The binder covers a patch of an archaeal DUF5615 domain-containing protein made of a partly hydrophobic helix, a short strand and the loops around them. The target comes from Halobacteria, and the binder is a nanobody, numbered sequentially along its chain.

Target sequence: MEYRVLVDENTSPRVAETLRGKGITAEHVHGVLSQGADDDSIATFARTNGYVVLTHDADFLDMEVRDDVPVFYYADDTMDTYAIADRVAAVIELVPDPTDLPPVVNVNEWE

Starting nanobody: EVQLVESGGGLVQPGGSLRLSCAASGFTVSKYFMSWVRQAPGKGLEWIGVIAKSGNTKYNPSLKSLVTISRDNSKNTLYLQMNSLRAEDTATYYCARLDEVLFLGSGSYSAIWGQGTTVTVSS

The predicted pose of the binder on its target:
Amino acid sequence: MEYRVLVDENTSPRVAETLRGKGITAEHVHGVLSQGADDDSIATFARTNGYVVLTHDADFLDMEVRDDVPVFYYADDTMDTYAIADRVAAVIELVPDPTDLPPVVNVNEWE
Amino acid sequence: EVQLVESGGGLVQPGGSLRLSCAASGFTVSKYFMSWVRQAPGKGLEWIGVIAKSGNTKYNPSLKSLVTISRDNSKNTLYLQMNSLRAEDTATYYCARLDEVLFLGSGSYSAIWGQGTTVTVSS
């Protein structure tokens, strides 16, 4: 299975652009959903279309919200676009098949 | 019952090599992400690396050239090979089973840890 990454609205669209530049299929929620879509709508879209959600929103870690959608999560909202994308790419190299991902992947900086 | 038991620590001279073992019981190591972490005296935890279910590995970039993680599925055992050891590599070394959260770095709440094995690098 190939990765599809959905970048949520709290993360810059430039992250999706950077991922695509690395050869990873990625979309920002504003490119595929109406503005103001709630977490349930984002989770439903991701599950239906086989996306892993990239989010800063800790509410997405709740099992009822994400409903089996795997999540790339970062807690540090000061991470720049390239750092986030590099960490996601590193995880994808580690786990080439997205069906082997654990429910949550923390992509914070190395520290 | 799930257990991880590290061994192979001890005194080693600078420039030396050491292989640490982590014997697992109560689960199959190849079905989990397994990690090595160390803690120098008086310091915080430092992530060394992880091995995925597939056998793929990722390492802390600052340690990448010095360490190799492997496993022997027939013995249900995880290994850490360390080379070119320096005094700053003196630490307690832990293996960990990652359950629901994968991270490439320090700080995890969702892991099962061993007791650790101590490595001292000294002339």
């Amino acid at each position: 299975m190939e990765y599809r990454v959905l970048v949520d609205e709290n993360t810059s669209p430039r992250v999706a652009e950077t991922l695509r530049g690395k050869g990873i299929t990625a979309e920002h929620v504003h490119g595929v959903l109406s503005q103001g879509a709630d977490d349930d709508s984002i989770a439903t879209f991701a599950r239906t279309n086989g996306y892993v959600v990239l989010t800063h929103d800790a509410d997405f870690l709740d099992m009822e919200v994400r409903d089996d959608v795997p999540v790339f999560y970062y807690a540090d909202d000061t991470m720049d676009t390239y750092a986030i994308a590099d960490r996601v790419a590193a995880v994808i190299e580690l786990v080439p098949d997205p069906t082997d991902l654990p429910p949550v992947v923390n992509v914070n900086e190395w520290e | 019952e799930v257990q991880l038991v590290e061994s192979g620590g001890g005194l080693v001279q600078p420039g030396g090599s050491l292989r640490l073992s982590c014997a697992a019981s109560g689960f199959t190591v190849s079905k989990y992400f397994m990690s090595w972490v160390r803690q120098a005296p008086g310091k915080g935890l430092e992530w060394i690396g992880v091995i995925a279910k597939s056998g793929n590995t990722k390492y802390n970039p600052s340690l990448k050239s010095l360490v190799t993680i492997s496993r022997d599925n027939s013995k249900n055992t995880l290994y850490l090979q360390m080379n070119s050891l320096r005094a700053e590599d003196t630490a307690t070394y832990y293996c960990a089973r990652l359950d629901e959260v994968l991270f490439l770095g320090s700080g995890s709440y969702s892991a099962i840890w061993g007791q650790g094995t101590t490595v001292t690098v000294s002339s």

At the start, CDR2 gathers around L94 on the target's helix, CDR3 pairs backbone to backbone with the target's strand at V104 and N106, and the framework rests on target W110. All structures here are modelled, and all effects on binding are predicted from them rather than measured. Each step makes swaps in the incumbent, the best binder so far.

## Step 1: K53N, L102F, L104F

For this variant, predicted affinity declines. In the incumbent, binder L102 nestles against target L94, P102 and V105, binder L104 meets target A90, V91 and W110, and binder K53 is peripheral. The variant cannot be placed reliably, so crowding by the larger rings is only a guess.

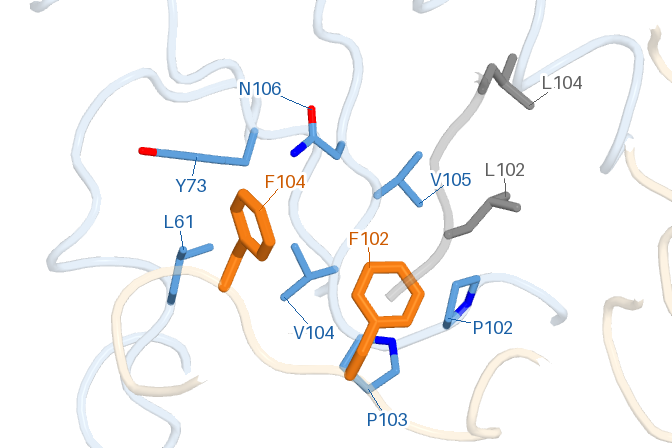
L104F and L102F overlaid on the earlier pose near target P102, V105 and N106, with old side chains gray, new ones orange and target residues blue. Throughout, dashed lines are the polar contacts of just the one model drawn; some don't hold up in repeat predictions, and the text doesn't count them.

## Step 2: N56I

Compared with the incumbent, the binder carrying N56I shows a predicted loss of affinity. The asparagine lies against target L94 and hydrogen-bonds to its backbone. An isoleucine side chain cannot make that bond, a plausible cause, although the variant's pose is uncertain.

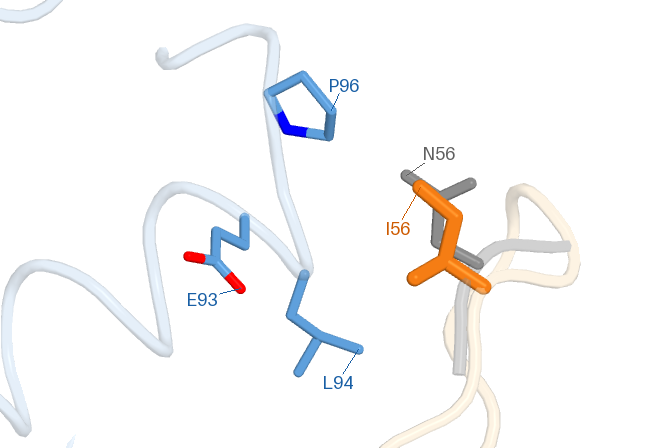
N56I beside target E93, L94 and P96.

## Step 3: S54F, N56S, D99R

Here the prediction is that binding is sharply down. Binder S54 and D99 only graze the target, while N56, with its hydrogen bond, is again replaced. Without a dependable pose, the blame cannot be apportioned.

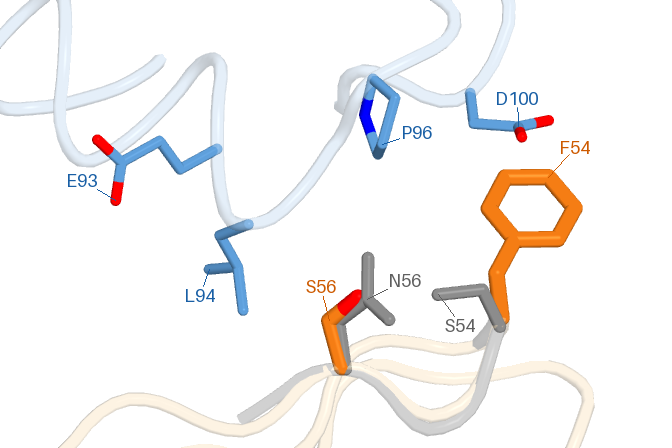
N56S and S54F overlaid on the earlier pose near target E93, L94 and P96.

## Step 4: K53D, N56D

For the double aspartate variant, expected affinity falls steeply. No trustworthy pose emerges. Aspartate lacks asparagine's hydrogen-bond donor, and added negative charge may be unwelcome near target E93 and D100.

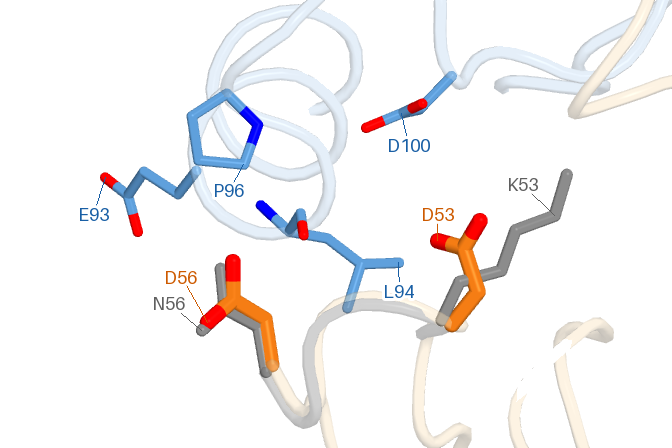
N56D and K53D overlaid on the earlier pose near target E93, L94 and D100.

## Step 5: V50I, Y59Q, L102H

Against the incumbent, this binder loses predicted affinity. The pose shifts, and binder H102 keeps neither the leucine's hydrophobic contacts nor its backbone bonds to the target's strand. Binder I50 only brushes target L94, and binder Q59 makes no lasting contact.

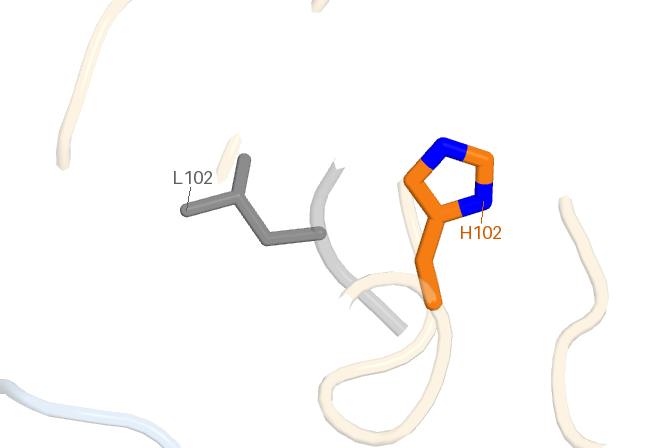
L102H, with the old binder overlaid on the new pose and no target residue near enough to draw.

## Step 6: K53P

The call for K53P is that predicted binding is about flat. The lysine only skims target D100 and the proline has no stable partner, so little seems to be at stake. The starting design remains the incumbent.

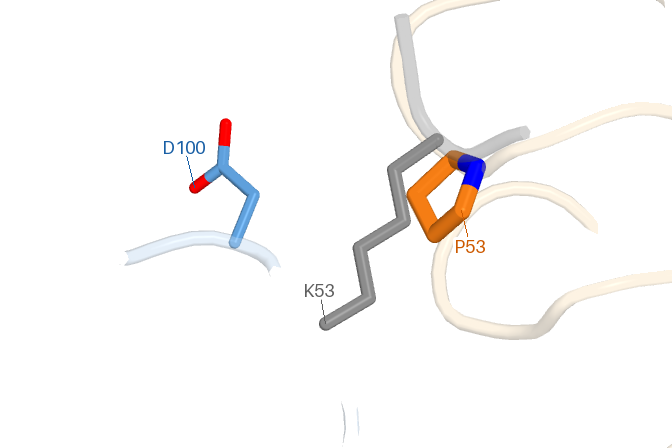
K53P near target D100.

## Step 7: K58L, F103L

With K58L and F103L, computed affinity improves, making this the new incumbent. Binder position 58 gives up a salt bridge with target E93 but stays against target A90 and L94, a nonpolar surface that may suit leucine better. Binder L103 touches target N106, as the phenylalanine did. Neither swap is tested alone.

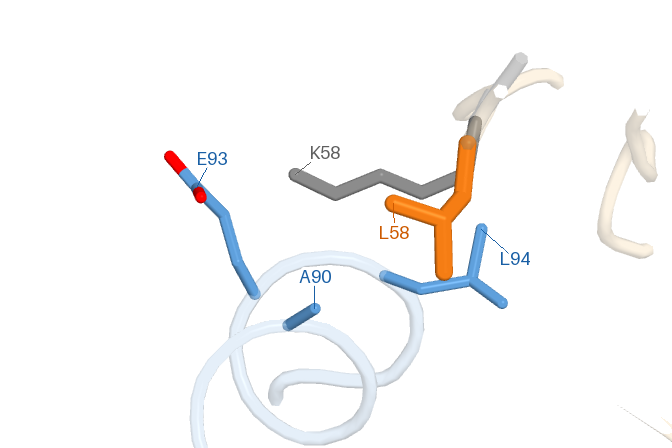
K58L beside target A90, E93 and L94.

## Step 8: F33M, S106H

Relative to the incumbent, this pair brings a loss of modelled affinity. Binder M33 keeps the ring's partners, target V95 and P102, and adds target L94, while binder H106 loosens the serine's contact with target E111. An added contact need not mean a better fit.

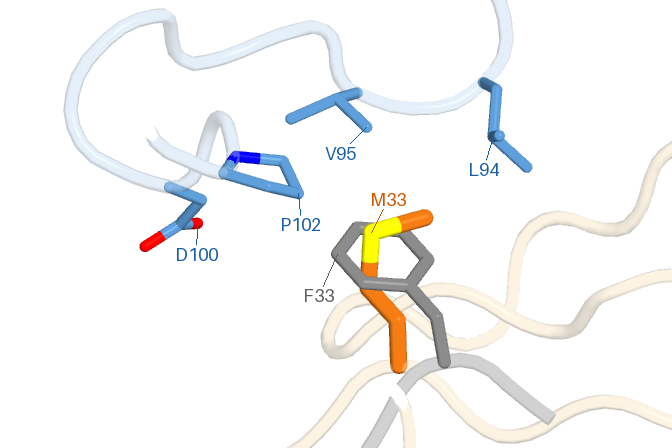
F33M among target L94, V95 and P102.

## Step 9: K53P, V101T, L103Y

The prediction for this trio is that binding is up, and all three swaps carry forward. Binder T101 and Y103 keep their predecessors' contacts with target V104 and N106, and binder L102 regains target P102. The new hydroxyls may suit this partly polar strand, though no new hydrogen bond appears. K53P, neutral earlier and still out of contact, is probably a passenger.

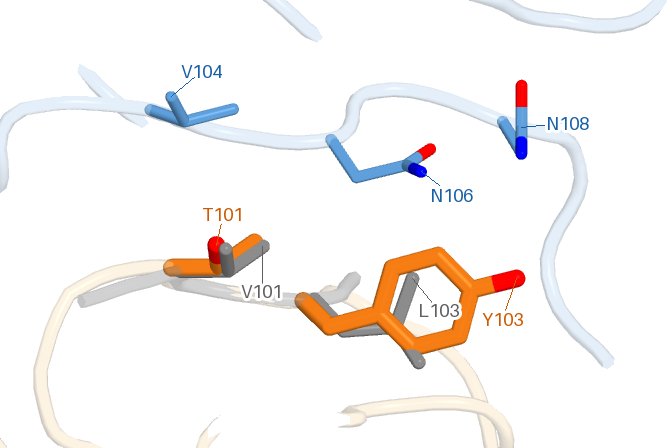
V101T and L103Y along target V104, N106 and N108.

## Step 10: F33L, L102F

For this variant, predicted affinity drops heavily. Binder L33 trades target V95 for L94, while binder F102 keeps the strand pairing and also reaches target L94. These contacts do not explain so large a loss.

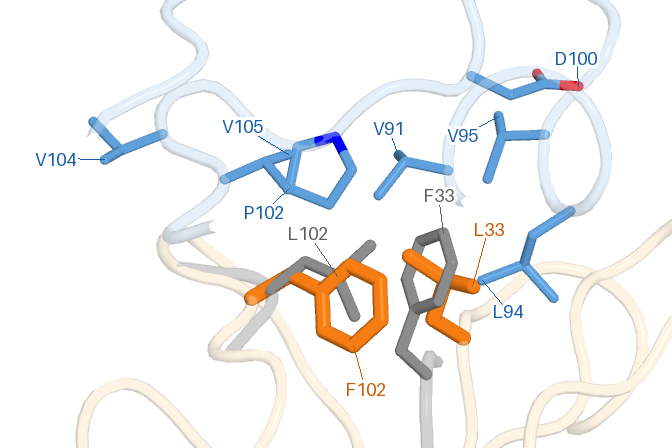
L102F and F33L near target L94, V95, P102 and V105.

## Step 11: D99G, L102F

Next to the incumbent, this binder shows lower expected affinity. Binder position 99 is out of contact before and after, but binder E100 and F102 lose their backbone bonds to target V104. A flexible glycine or a bulky ring could each disturb the pairing.

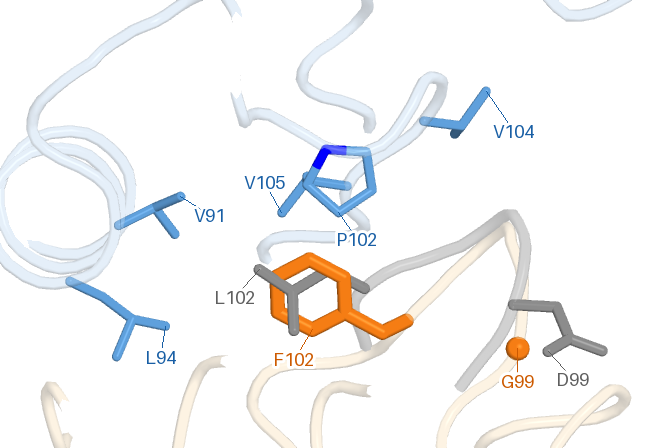
L102F and D99G near target P102, V104 and V105.

## Step 12: G105Q

For G105Q, the computed call is that binding is up, and the variant becomes the incumbent. The glycine merely grazes target E111, whereas the glutamine hydrogen-bonds to target N106 and leans on target W110. Binder S106 also gains a backbone bond to that tryptophan. These additions apparently outweigh binder L104's lost contact with target V91.

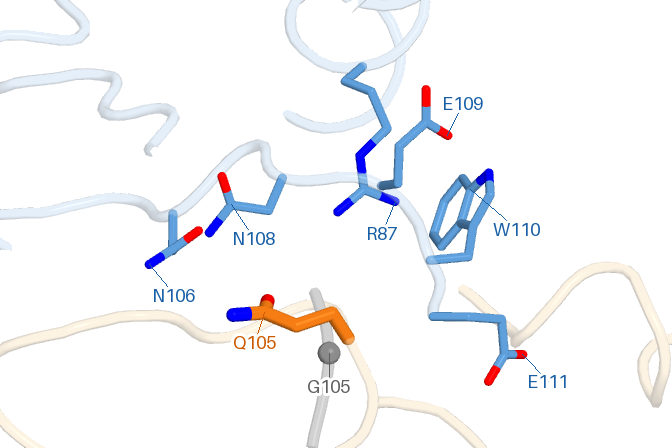
G105Q among target N106, W110 and E111.

## Step 13: T101D, L104T

With these swaps, modelled affinity declines sharply. Binder D101 exchanges contact with target V104 for a hydrogen bond to target N106, and binder position 104 loses its backbone bond to target R87. Binder Q105 and S106 lose their hydrogen bonds too, suggesting that the disturbance spreads along the loop.

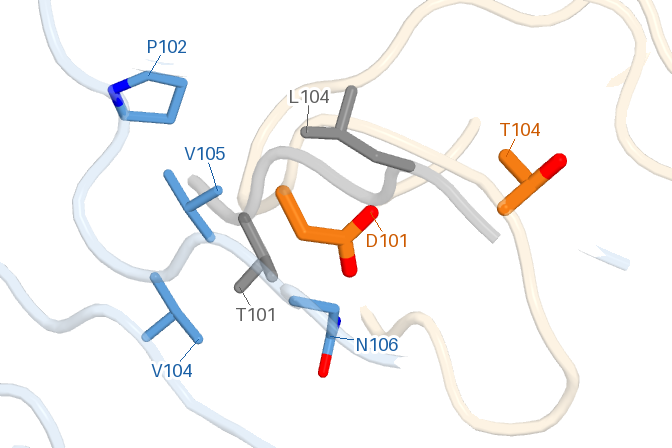
L104T and T101D near target V104 and N106, with the old binder overlaid on the new pose.

## Step 14: L102F, Q105G, S108Y

Compared with the incumbent, this binder suffers a large predicted loss of affinity. Restoring glycine removes the glutamine's bond to target N106, and binder E100 and S106 also lose their hydrogen bonds. Binder F102 keeps the leucine's contacts, and binder Y108 finds no partner. Undoing G105Q probably explains part of the loss.

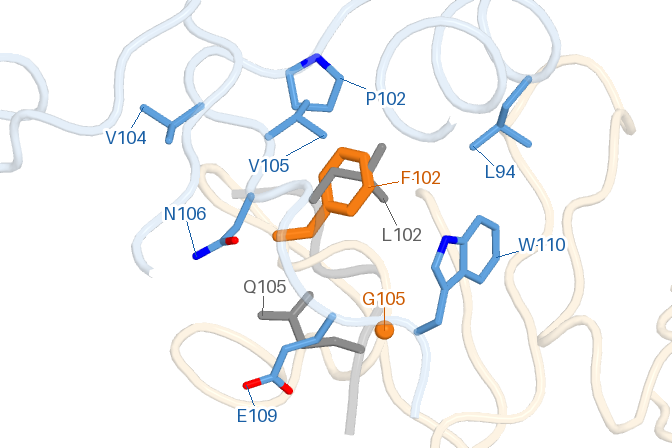
L102F and Q105G near target V104, N106 and W110.

## Step 15: F33L, L102F

The prediction for this pair, now alongside binder Q105, is that binding is far down. Both swaps alter side chains that meet target P102. The result echoes step 10, but this time there is no reliable pose to interpret.

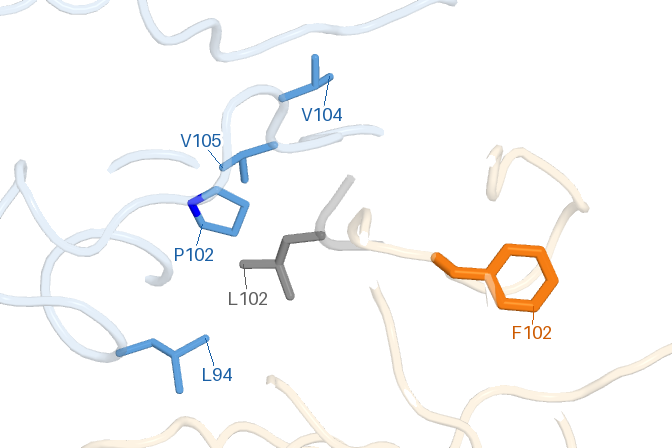
L102F overlaid on the earlier pose near target L94, P102 and V105.

## Step 16: G107V, A111D

For this variant, computed affinity falls steeply. Neither binder position holds a contact before or after, yet binder E100, Q105 and S106 lose hydrogen bonds to target V104, N106 and W110, respectively. The swaps may act indirectly, by reshaping CDR3.

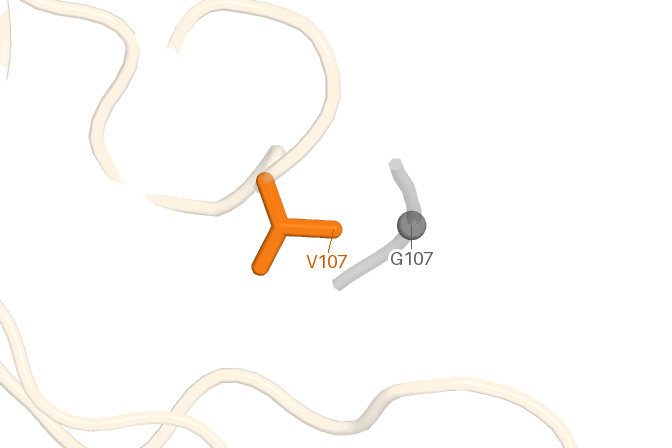
G107V, with the old binder overlaid on the new pose and no target residue near enough to draw.

## Step 17: S54G, L102F

Against the incumbent, this binder shows much weaker predicted affinity. Binder G54 loses a faint contact with target L94, which binder F102 now reaches. Binder Q105 bonds to the backbone of target E109 in place of target N106, and binder E100 and S106 lose their backbone bonds. CDR3 appears to sit less well.

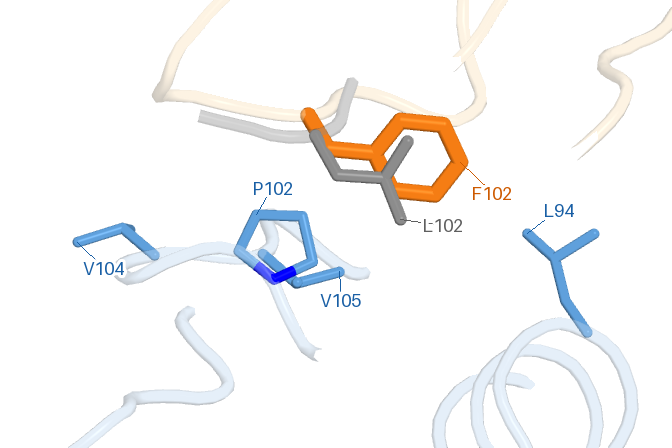
L102F among target L94, P102, V104 and V105.

The best design is the one from step 12, predicted to bind far better than the start. It carries K53P, K58L, V101T, F103Y and G105Q.

Final nanobody: EVQLVESGGGLVQPGGSLRLSCAASGFTVSKYFMSWVRQAPGKGLEWIGVIAPSGNTLYNPSLKSLVTISRDNSKNTLYLQMNSLRAEDTATYYCARLDETLYLQSGSYSAIWGQGTTVTVSS

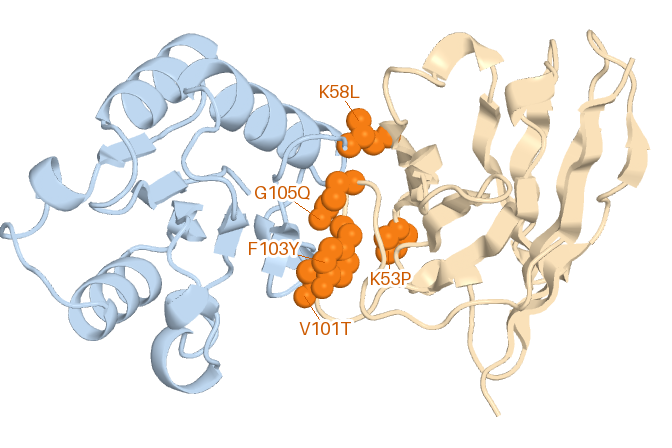
The final complex, with the target pale blue, the binder pale orange and side chains that differ from the start as orange spheres.

Around the target's helix, the predictions favor hydrophobic cover: binder V50, A52 and L58 against target L94, and binder F33 against target V95 and P102. They also favor asparagine at binder position 56, bonded to the backbone of target L94.

Along the target's strand, they favor a CDR3 paired through the backbone of binder E100 and L102. Leucine is the preferred side chain at 102, since every variant with phenylalanine or histidine there fares worse, although neither is tested alone. Binder T101 and Y103 do well together, and the clearest single gain is binder Q105, a long polar side chain reaching target N106 and W110.

The predictions argue against added acidic residues in CDR2 and, with less certainty about individual causes, against replacing binder F33 or L104. They also disfavor changes that loosen CDR3's hydrogen bonds to the target, even at positions that make no contact themselves.